Designing a minibinder against an iron-sulfur ferredoxin domain

The target is a 4Fe-4S ferredoxin iron-sulfur binding domain protein from Thermoprotei, and the binder is a 92-residue helical minibinder.

Target sequence: MEPRAEATRCVHCGFCEMVCPTYRLYRMRHYGPRGRLHIIANSDGLLSGEAYRSVMTCLACGACDTQCPAGIKIAEVIRGFKAELVKRALR

Starting binder sequence: SKKIEKILKVNKKIYKELLKEAKKKKDSPKVIENIKLHIEDIEIVLRLVREYDKGKSPESIIKETREQIQLRSKNSPDFMFDVVRSIFLQNN

Modelled complex:
Amino acid sequence: MEPRAEATRCVHCGFCEMVCPTYRLYRMRHYGPRGRLHIIANSDGLLSGEAYRSVMTCLACGACDTQCPAGIKIAEVIRGFKAELVKRALR
Amino acid sequence: SKKIEKILKVNKKIYKELLKEAKKKKDSPKVIENIKLHIEDIEIVLRLVREYDKGKSPESIIKETREQIQLRSKNSPDFMFDVVRSIFLQNN
Repeated sequence: MEPRAEATRCVHCGFCEMVCPTYRLYRMRHYGPRGRLHIIANSDGLLSGEAYRSVMTCLACGACDTQCPAGIKIAEVIRGFKAELVKRALR
Repeated sequence: SKKIEKILKVNKKIYKELLKEAKKKKDSPKVIENIKLHIEDIEIVLRLVREYDKGKSPESIIKETREQIQLRSKNSPDFMFDVVRSIFLQNN
């Protein structure tokens, strides 16, 4: 699957945020699943600063996947994008 | 290899900070264990990258990392396996 294409399917409802450990810990949009999807959808494949920290702090726990009305496998999307970030940083 | 070591060290720091905050707020044991697994996986890959720099073959590194991830079962974040594949299979 292509992470950017999947991330654009987000309908921005926010239902995923209530079950996300990092969102509950930091109470900031970009430490929750939909904020990470927004960053991914708008990325050219490089991230720095808080956007990088946002994406990398995802725990890959999968709790958000059951809360997504669009059926996005959010944990898989974020994991795939993390791999792309590392691959690009090595070029 | 030095680029990946730098990336892994940055990620390790991010997860250590997250662990500190989760412990401070007394988050669930499941969340704390998940964060610890991320740190442990990074430490495993750091060791393997350093062994590569000392001459260990890419094939041996991939085999060893796959075995370690499989032994940690479905609780392990599989991000580290993707990192190893990206580093050592770039010729595809």

Ferredoxin domains of this kind hold iron-sulfur clusters and commonly serve in electron transfer. The site combines helical residues with a short loop, C58 to C61. Nonpolar side chains (P21, L25, M56, L59, V86, L90) lie among basic ones (R24, R53, R79, K82, K87, R91). The starting binder covers it with helix 1, the start of helix 2, and helix 4 with the loop before it. All structures and outcomes here are computed, not measured, so every statement about binding is a prediction.

The first variant carries N34R and F79W. In the starting design, N34 on helix 2 hydrogen-bonds to the backbone of target L59 and packs on its side chain, while F79 on helix 4 packs on K82 and V86. The variant ranks higher, and both changes carry forward. R34 now hydrogen-bonds to the backbone of L59 and A60, and W79 reaches M56 and A83 as well as K82 and V86. The larger side chains probably help by covering more of the target, though the pair is tested together.

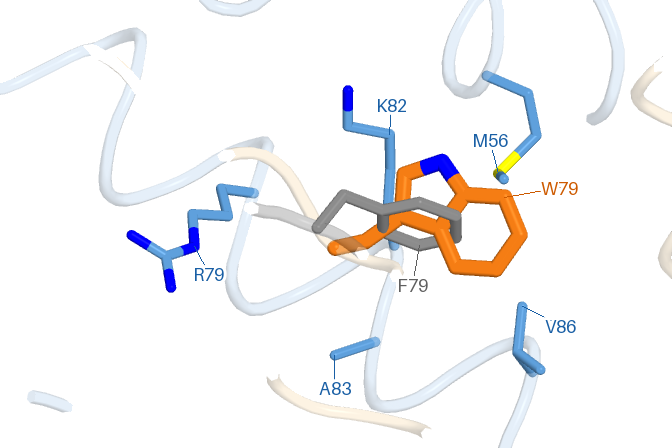
F79W with the old side chain gray, the new one orange, and target residues M56, R79, K82, A83 and V86 blue. Throughout, dashed lines are the polar contacts of just the one model drawn; the description keeps to bonds found in a majority of the models.

Next come N11V and D27Y. N11 on helix 1 hydrogen-bonds to target Y52 and packs on it; D27, in the loop after helix 1, makes only slight contact with L25. This variant ranks lower, so the current lead stays. Y27 does gain packing and backbone hydrogen bonds at R24 and L25, but V11 gives up Y52 for M56. Valine cannot form a side-chain hydrogen bond, which may contribute to the loss.

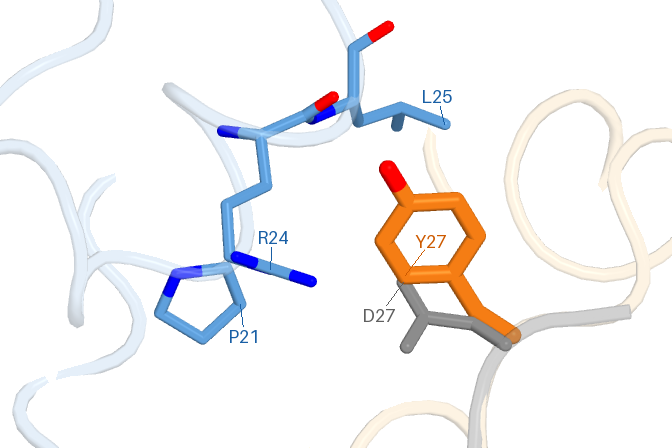
D27Y beside target residues P21, R24 and L25.

A four-change variant follows: K3R, Y15N, K25V and D82V. K3 packs on L90 and hydrogen-bonds to the backbone of R91; Y15 packs on M56 and bonds to its backbone; K25 does the same at L25; D82 on helix 4 forms a salt bridge with R79. Together the changes are predicted to be strongly damaging, and none is kept. The model finds no reliable binding position, so new contacts cannot be read. D82V removes a negative charge facing R79, a plausible factor that this mixture cannot isolate.

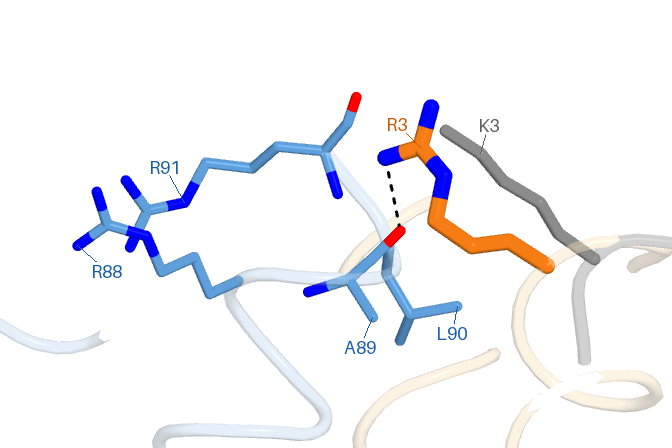
K3R near target residues R88, A89, L90 and R91.

I35A and S76P are tried together. I35 on helix 2 packs on L59, and S76, in the loop before helix 4, hydrogen-bonds to the backbone of A60. The variant ranks far higher and becomes the current lead with both changes. Yet A35 hardly meets L59, and P76 has no lasting contact with the target. Nearby, K30 gains packing on P21, and V31 on T22 and L59. The contacts do not clearly explain so large a gain.

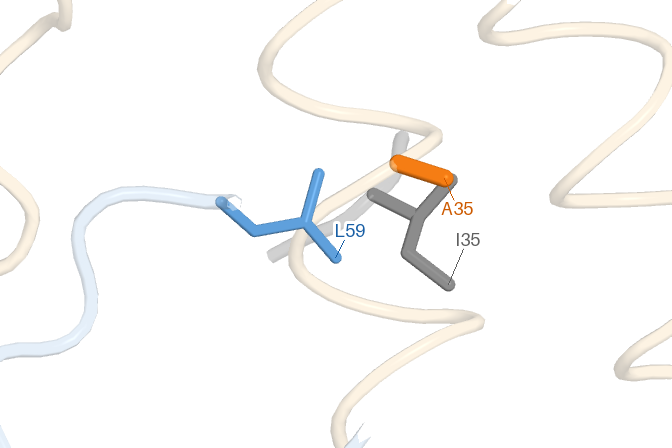
I35A beside target residue L59.

The next variant combines I4L, A22V, H38M and D78M. On helix 1, I4 packs on L90 and A22 lies at the edge of L25. H38 on helix 2 packs on L59, while D78 packs on A60 and pairs with K82 in a salt bridge. The result ranks lower and is set aside. L4, V22 and M38 keep much the same neighbors, but M78 only grazes R79. Methionine has no charge to offer K82, a likely part of the cost.

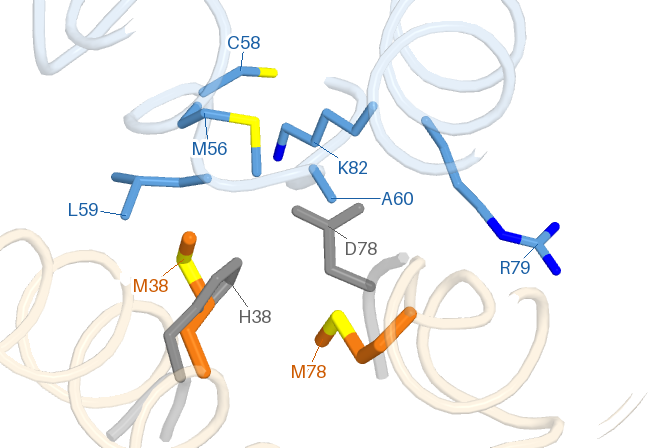
D78M and H38M with target residues M56, C58, L59, A60, R79 and K82.

K3G and Y15E return to two helix 1 positions. K3 still packs on L90 and bonds to the backbone of R91; Y15 packs on M56 and L59 and bonds to the backbone of M56. The pair is predicted to be severely damaging, and the current lead is unchanged. No dependable docked position emerges. Glutamate lacks tyrosine's aromatic ring and adds a charge beside nonpolar residues, which may be part of the problem.

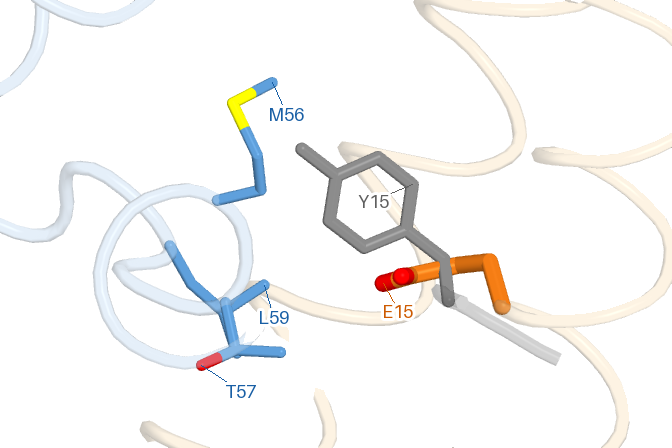
Y15E, laid onto the earlier design's pose, near target residues M56, T57 and L59.

R34N and A35V alter neighboring residues on helix 2. R34 holds the backbone of L59 and A60 and packs on L59, whereas A35 has little contact with L59. This variant ranks far lower, and neither change is adopted. V35 packs on L59, but N34 only skims L59 and C61 and loses both backbone hydrogen bonds. Asparagine is shorter than arginine, which probably limits its reach.

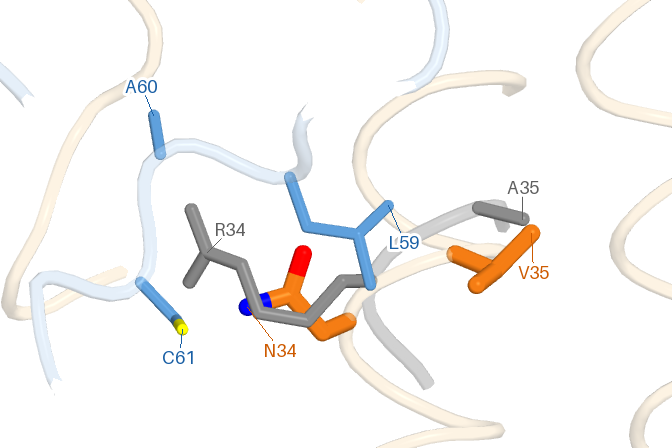
R34N and A35V beside target residues L59, A60 and C61.

Now consider A22P, S28W, A35D and S86W. A22 and S28 sit at the margin of L25, A35 at that of L59, and S86 on helix 4 packs on K87. The combination is predicted to be strongly damaging, so the current lead remains. Its binding position is too uncertain for contacts to be described. One possible cause is D35, which would set a charge against nonpolar L59, but four changes are entangled.

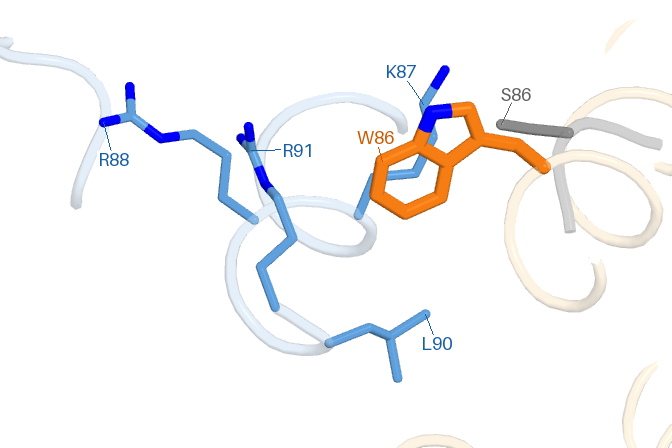
S86W, laid onto the earlier design's pose, near target residues K87, R88, L90 and R91.

W79F and I87L both fall on helix 4. W79 packs on M56, K82, A83 and V86; I87 packs on L90. The variant ranks lower, and both original residues stay. F79 keeps M56, K82 and A83 but loses V86, while L87 has only marginal contact with L90. Phenylalanine's smaller aromatic surface is a reasonable partial explanation.

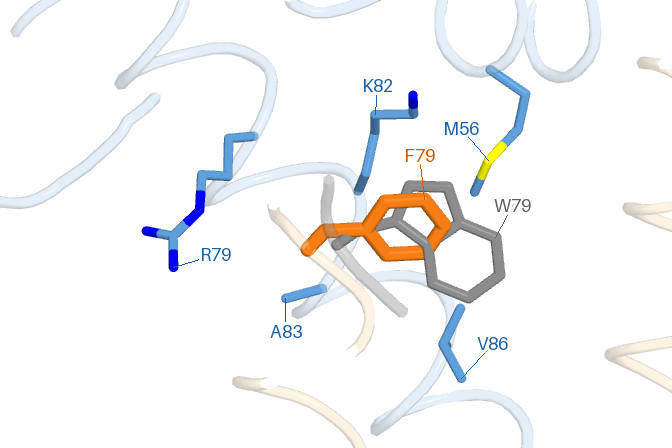
W79F with target residues M56, R79, K82, A83 and V86.

Another variant joins E21K, R34N, P77S and S86D. E21 on helix 1 packs on Y26, R34 grips the L59 and A60 backbone, the backbone of P77 hydrogen-bonds to R79, and S86 packs on K87. It ranks far lower and is not carried forward. K21 packs on L25 and Y26, and D86 gains a salt bridge with K87. However, N34 keeps only packing on L59, and S77 loses its hold on R79. The shorter, uncharged N34 may again be a weak substitute, though its share is unknown.

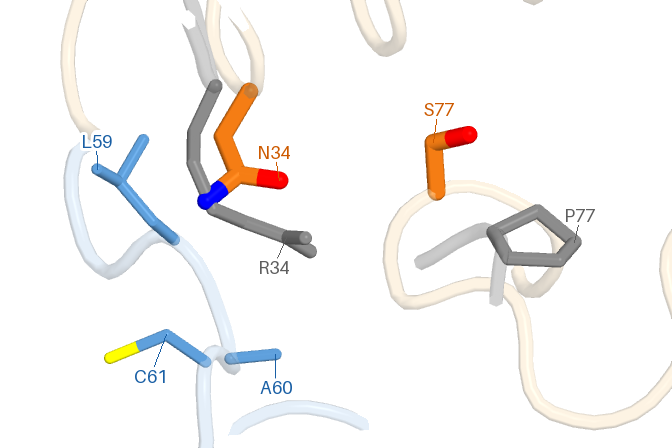
R34N and P77S near target residues L59, A60 and C61.

K30A and D82A each trim a charged side chain to a methyl group. K30 on helix 2 packs on P21 and C61; D82 forms its salt bridge with R79. The prediction is again strongly damaging, and the current lead holds. The model cannot place this variant with confidence. Alanine cannot replace the charge pairing with R79, so D82A is a plausible contributor, not a proven one.

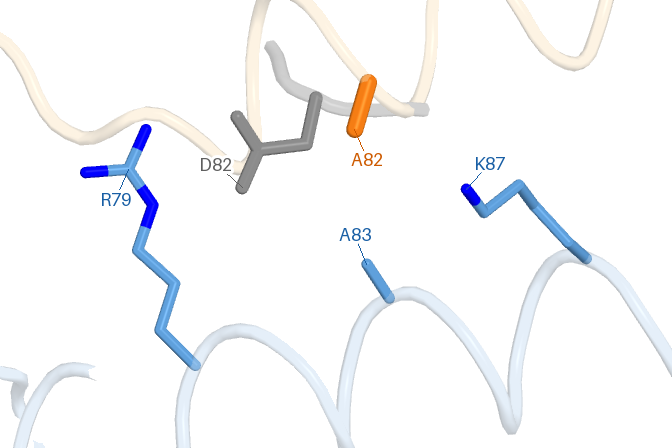
D82A, laid onto the earlier design's pose, near target residues R79, A83 and K87.

E21D, D27M, A35V and Y52F come next, the last being the binder's own Y52 on helix 2. E21 packs on target Y26, A35 makes little contact with L59, and neither D27 nor the binder's Y52 has a lasting target contact. The set is predicted to be advantageous, and all four changes enter the current lead. D21 packs on L25 and Y26, hydrogen-bonds to Y26 and forms a salt bridge with R53. M27 packs on P21 and L25, V35 packs on L59, and F52 still touches nothing on the target. The negative D21 suits positive R53, a likely contribution within the group.

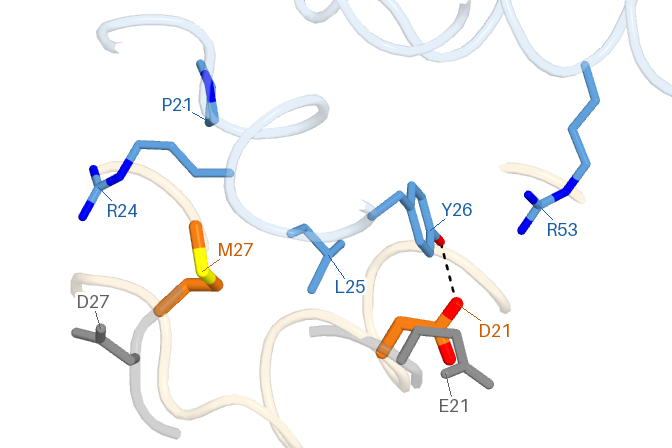
E21D and D27M with target residues P21, R24, L25, Y26 and R53.

V35A and D78N test the updated design. V35 packs on L59; D78 packs on A60 and forms a salt bridge with K82. This variant ranks far lower, leaving the current lead intact. A35 nearly loses L59, and N78 packs on R79 instead of meeting A60 and K82. Asparagine is neutral, so the lost charge pairing probably matters, but the two changes cannot be separated.

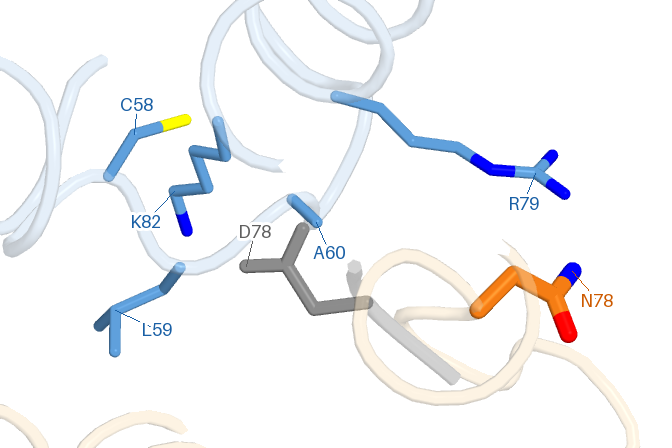
D78N beside target residues C58, L59, A60, R79 and K82.

D21K is paired with P58A. D21 contacts L25, Y26 and R53 as just described, while P58 on helix 3 does not touch the target. The pair is predicted to be severely damaging, and neither change is kept. K21 still packs on L25 and Y26 but loses the hydrogen bond and the salt bridge. A positive lysine near R53 is a likely liability; A58 also makes no target contact, though an indirect effect remains possible.

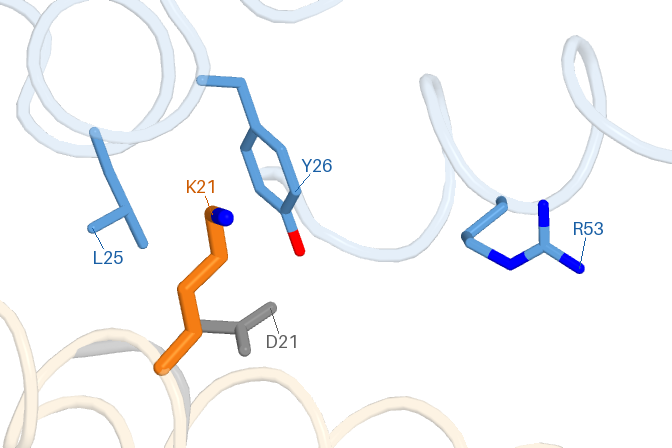
D21K near target residues L25, Y26 and R53.

I7T, D21F, P77L and R85E are tested as a group. I7 on helix 1 packs on V86, A89 and L90; D21 engages L25, Y26 and R53; P77 uses its backbone to bond with R79; R85 on helix 4 has no steady target contact. The group ranks far lower and is discarded. T7 loses L90, F21 keeps only packing on L25 and Y26, L77 loses R79, and E85 remains without contact. Neutral F21 cannot pair with R53, one likely cost among several.

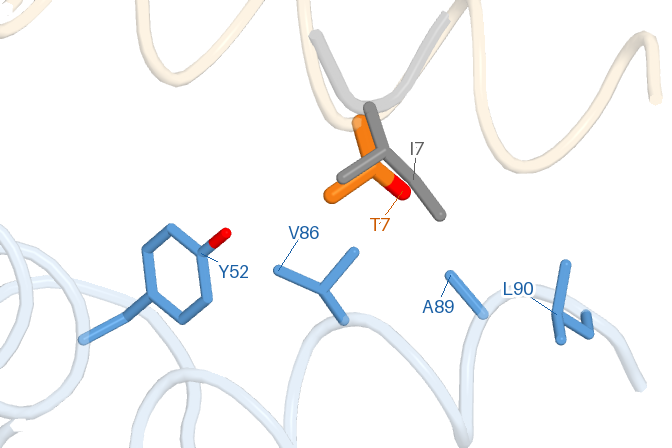
I7T near target residues Y52, V86, A89 and L90.

I14M, Y15K, D21K and D82E span helices 1 and 4. I14 packs on target Y52, Y15 on M56 with a bond to its backbone, D21 holds L25, Y26 and R53, and D82 pairs with R79. The variant is predicted to be strongly damaging, so all four residues remain as before. M14 spreads over Y52, R53, M56 and T57, and K15 keeps the M56 backbone bond. But K21 loses its salt bridge, and E82 leaves R79 for slight contact with A83 and K87. Placing positive K21 near R53 probably hurts, although the mixture hides its weight.

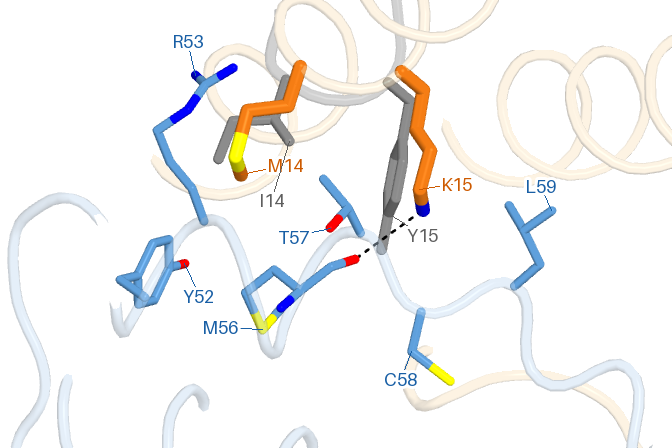
I14M and Y15K with target residues Y52, R53, M56, T57, C58 and L59.

S86D appears with N92Q. S86 hydrogen-bonds to K87 and packs on it; N92, at the chain's end, touches nothing on the target. The pair ranks lower and is not adopted. D86 keeps the packing and exchanges the hydrogen bond for a salt bridge, while Q92 stays out of contact. These contacts do not explain the decline.

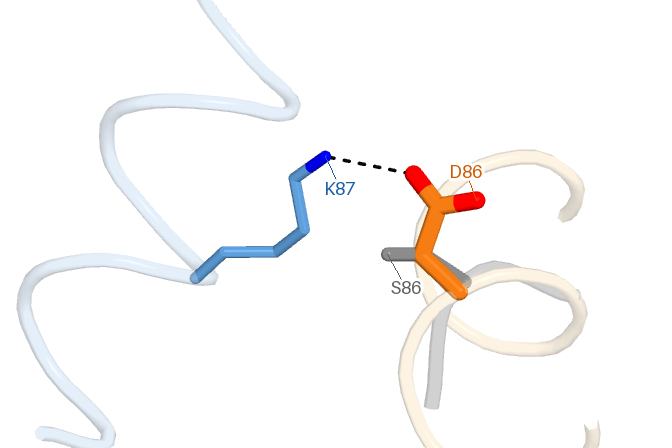
S86D beside target residue K87.

Finally, H38Q is combined with S86D. H38 packs on L59, and S86 has the same K87 contacts as before. This variant also ranks lower, and the current lead stands. D86 again forms a salt bridge with K87, but Q38 only brushes C58 and L59. Glutamine lacks histidine's aromatic ring, which may weaken its contact with L59.

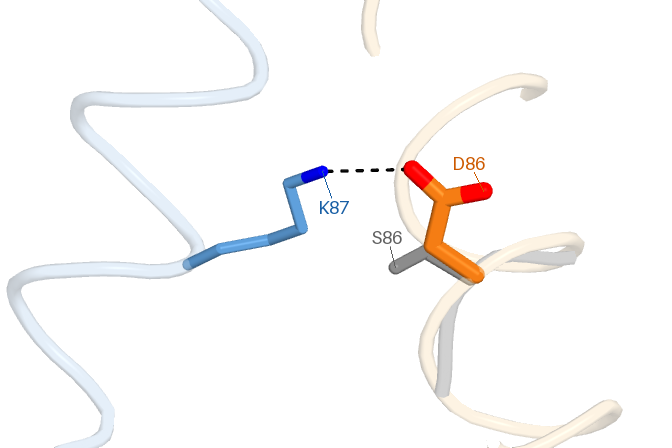
S86D, here from the variant with H38Q, beside target residue K87.

The overall best is therefore the design established by E21D, D27M, A35V and Y52F, on top of N34R, F79W and S76P. Relative to the start, position 35 has gone from isoleucine to valine. This design ranks far higher than the starting one, and its predicted interface is confident.

Final binder sequence: SKKIEKILKVNKKIYKELLKDAKKKKMSPKVIERVKLHIEDIEIVLRLVREFDKGKSPESIIKETREQIQLRSKNPPDWMFDVVRSIFLQNN

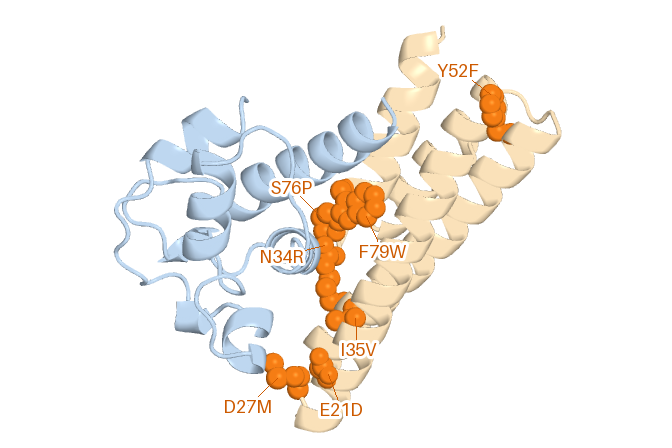
The whole final complex, with the target pale blue, the binder pale orange, and side chains that differ from the start as orange spheres.

What does this target want from a binder? The predictions favor acidic side chains opposite its basic residues: D21 for R53, D78 for K82 and D82 for R79. Lysine at 21 accompanies a large loss each time, and no replacement tried at 78 or 82 ranks higher, though always alongside other changes. More negative charge is not automatically better: S86D gains a salt bridge with K87, yet every variant containing it ranks lower.

At 34, a long arginine that reaches the L59 and A60 backbone is favored over asparagine. At 79, broad tryptophan is favored over phenylalanine. Y15 is best left alone, since asparagine, glutamate and lysine all appear in strongly damaging combinations. Nonpolar I4, I7 and I87 suit the patch around V86 and L90, and M27 suits P21 and L25. Position 35 faces L59 and should stay nonpolar, but its ideal size is unsettled: alanine and valine each appear in both higher- and lower-ranking variants. The advice is to keep the acidic partners, R34, Y15 and W79, avoid positive charge near R53, and test changes singly where these combinations leave the cause open.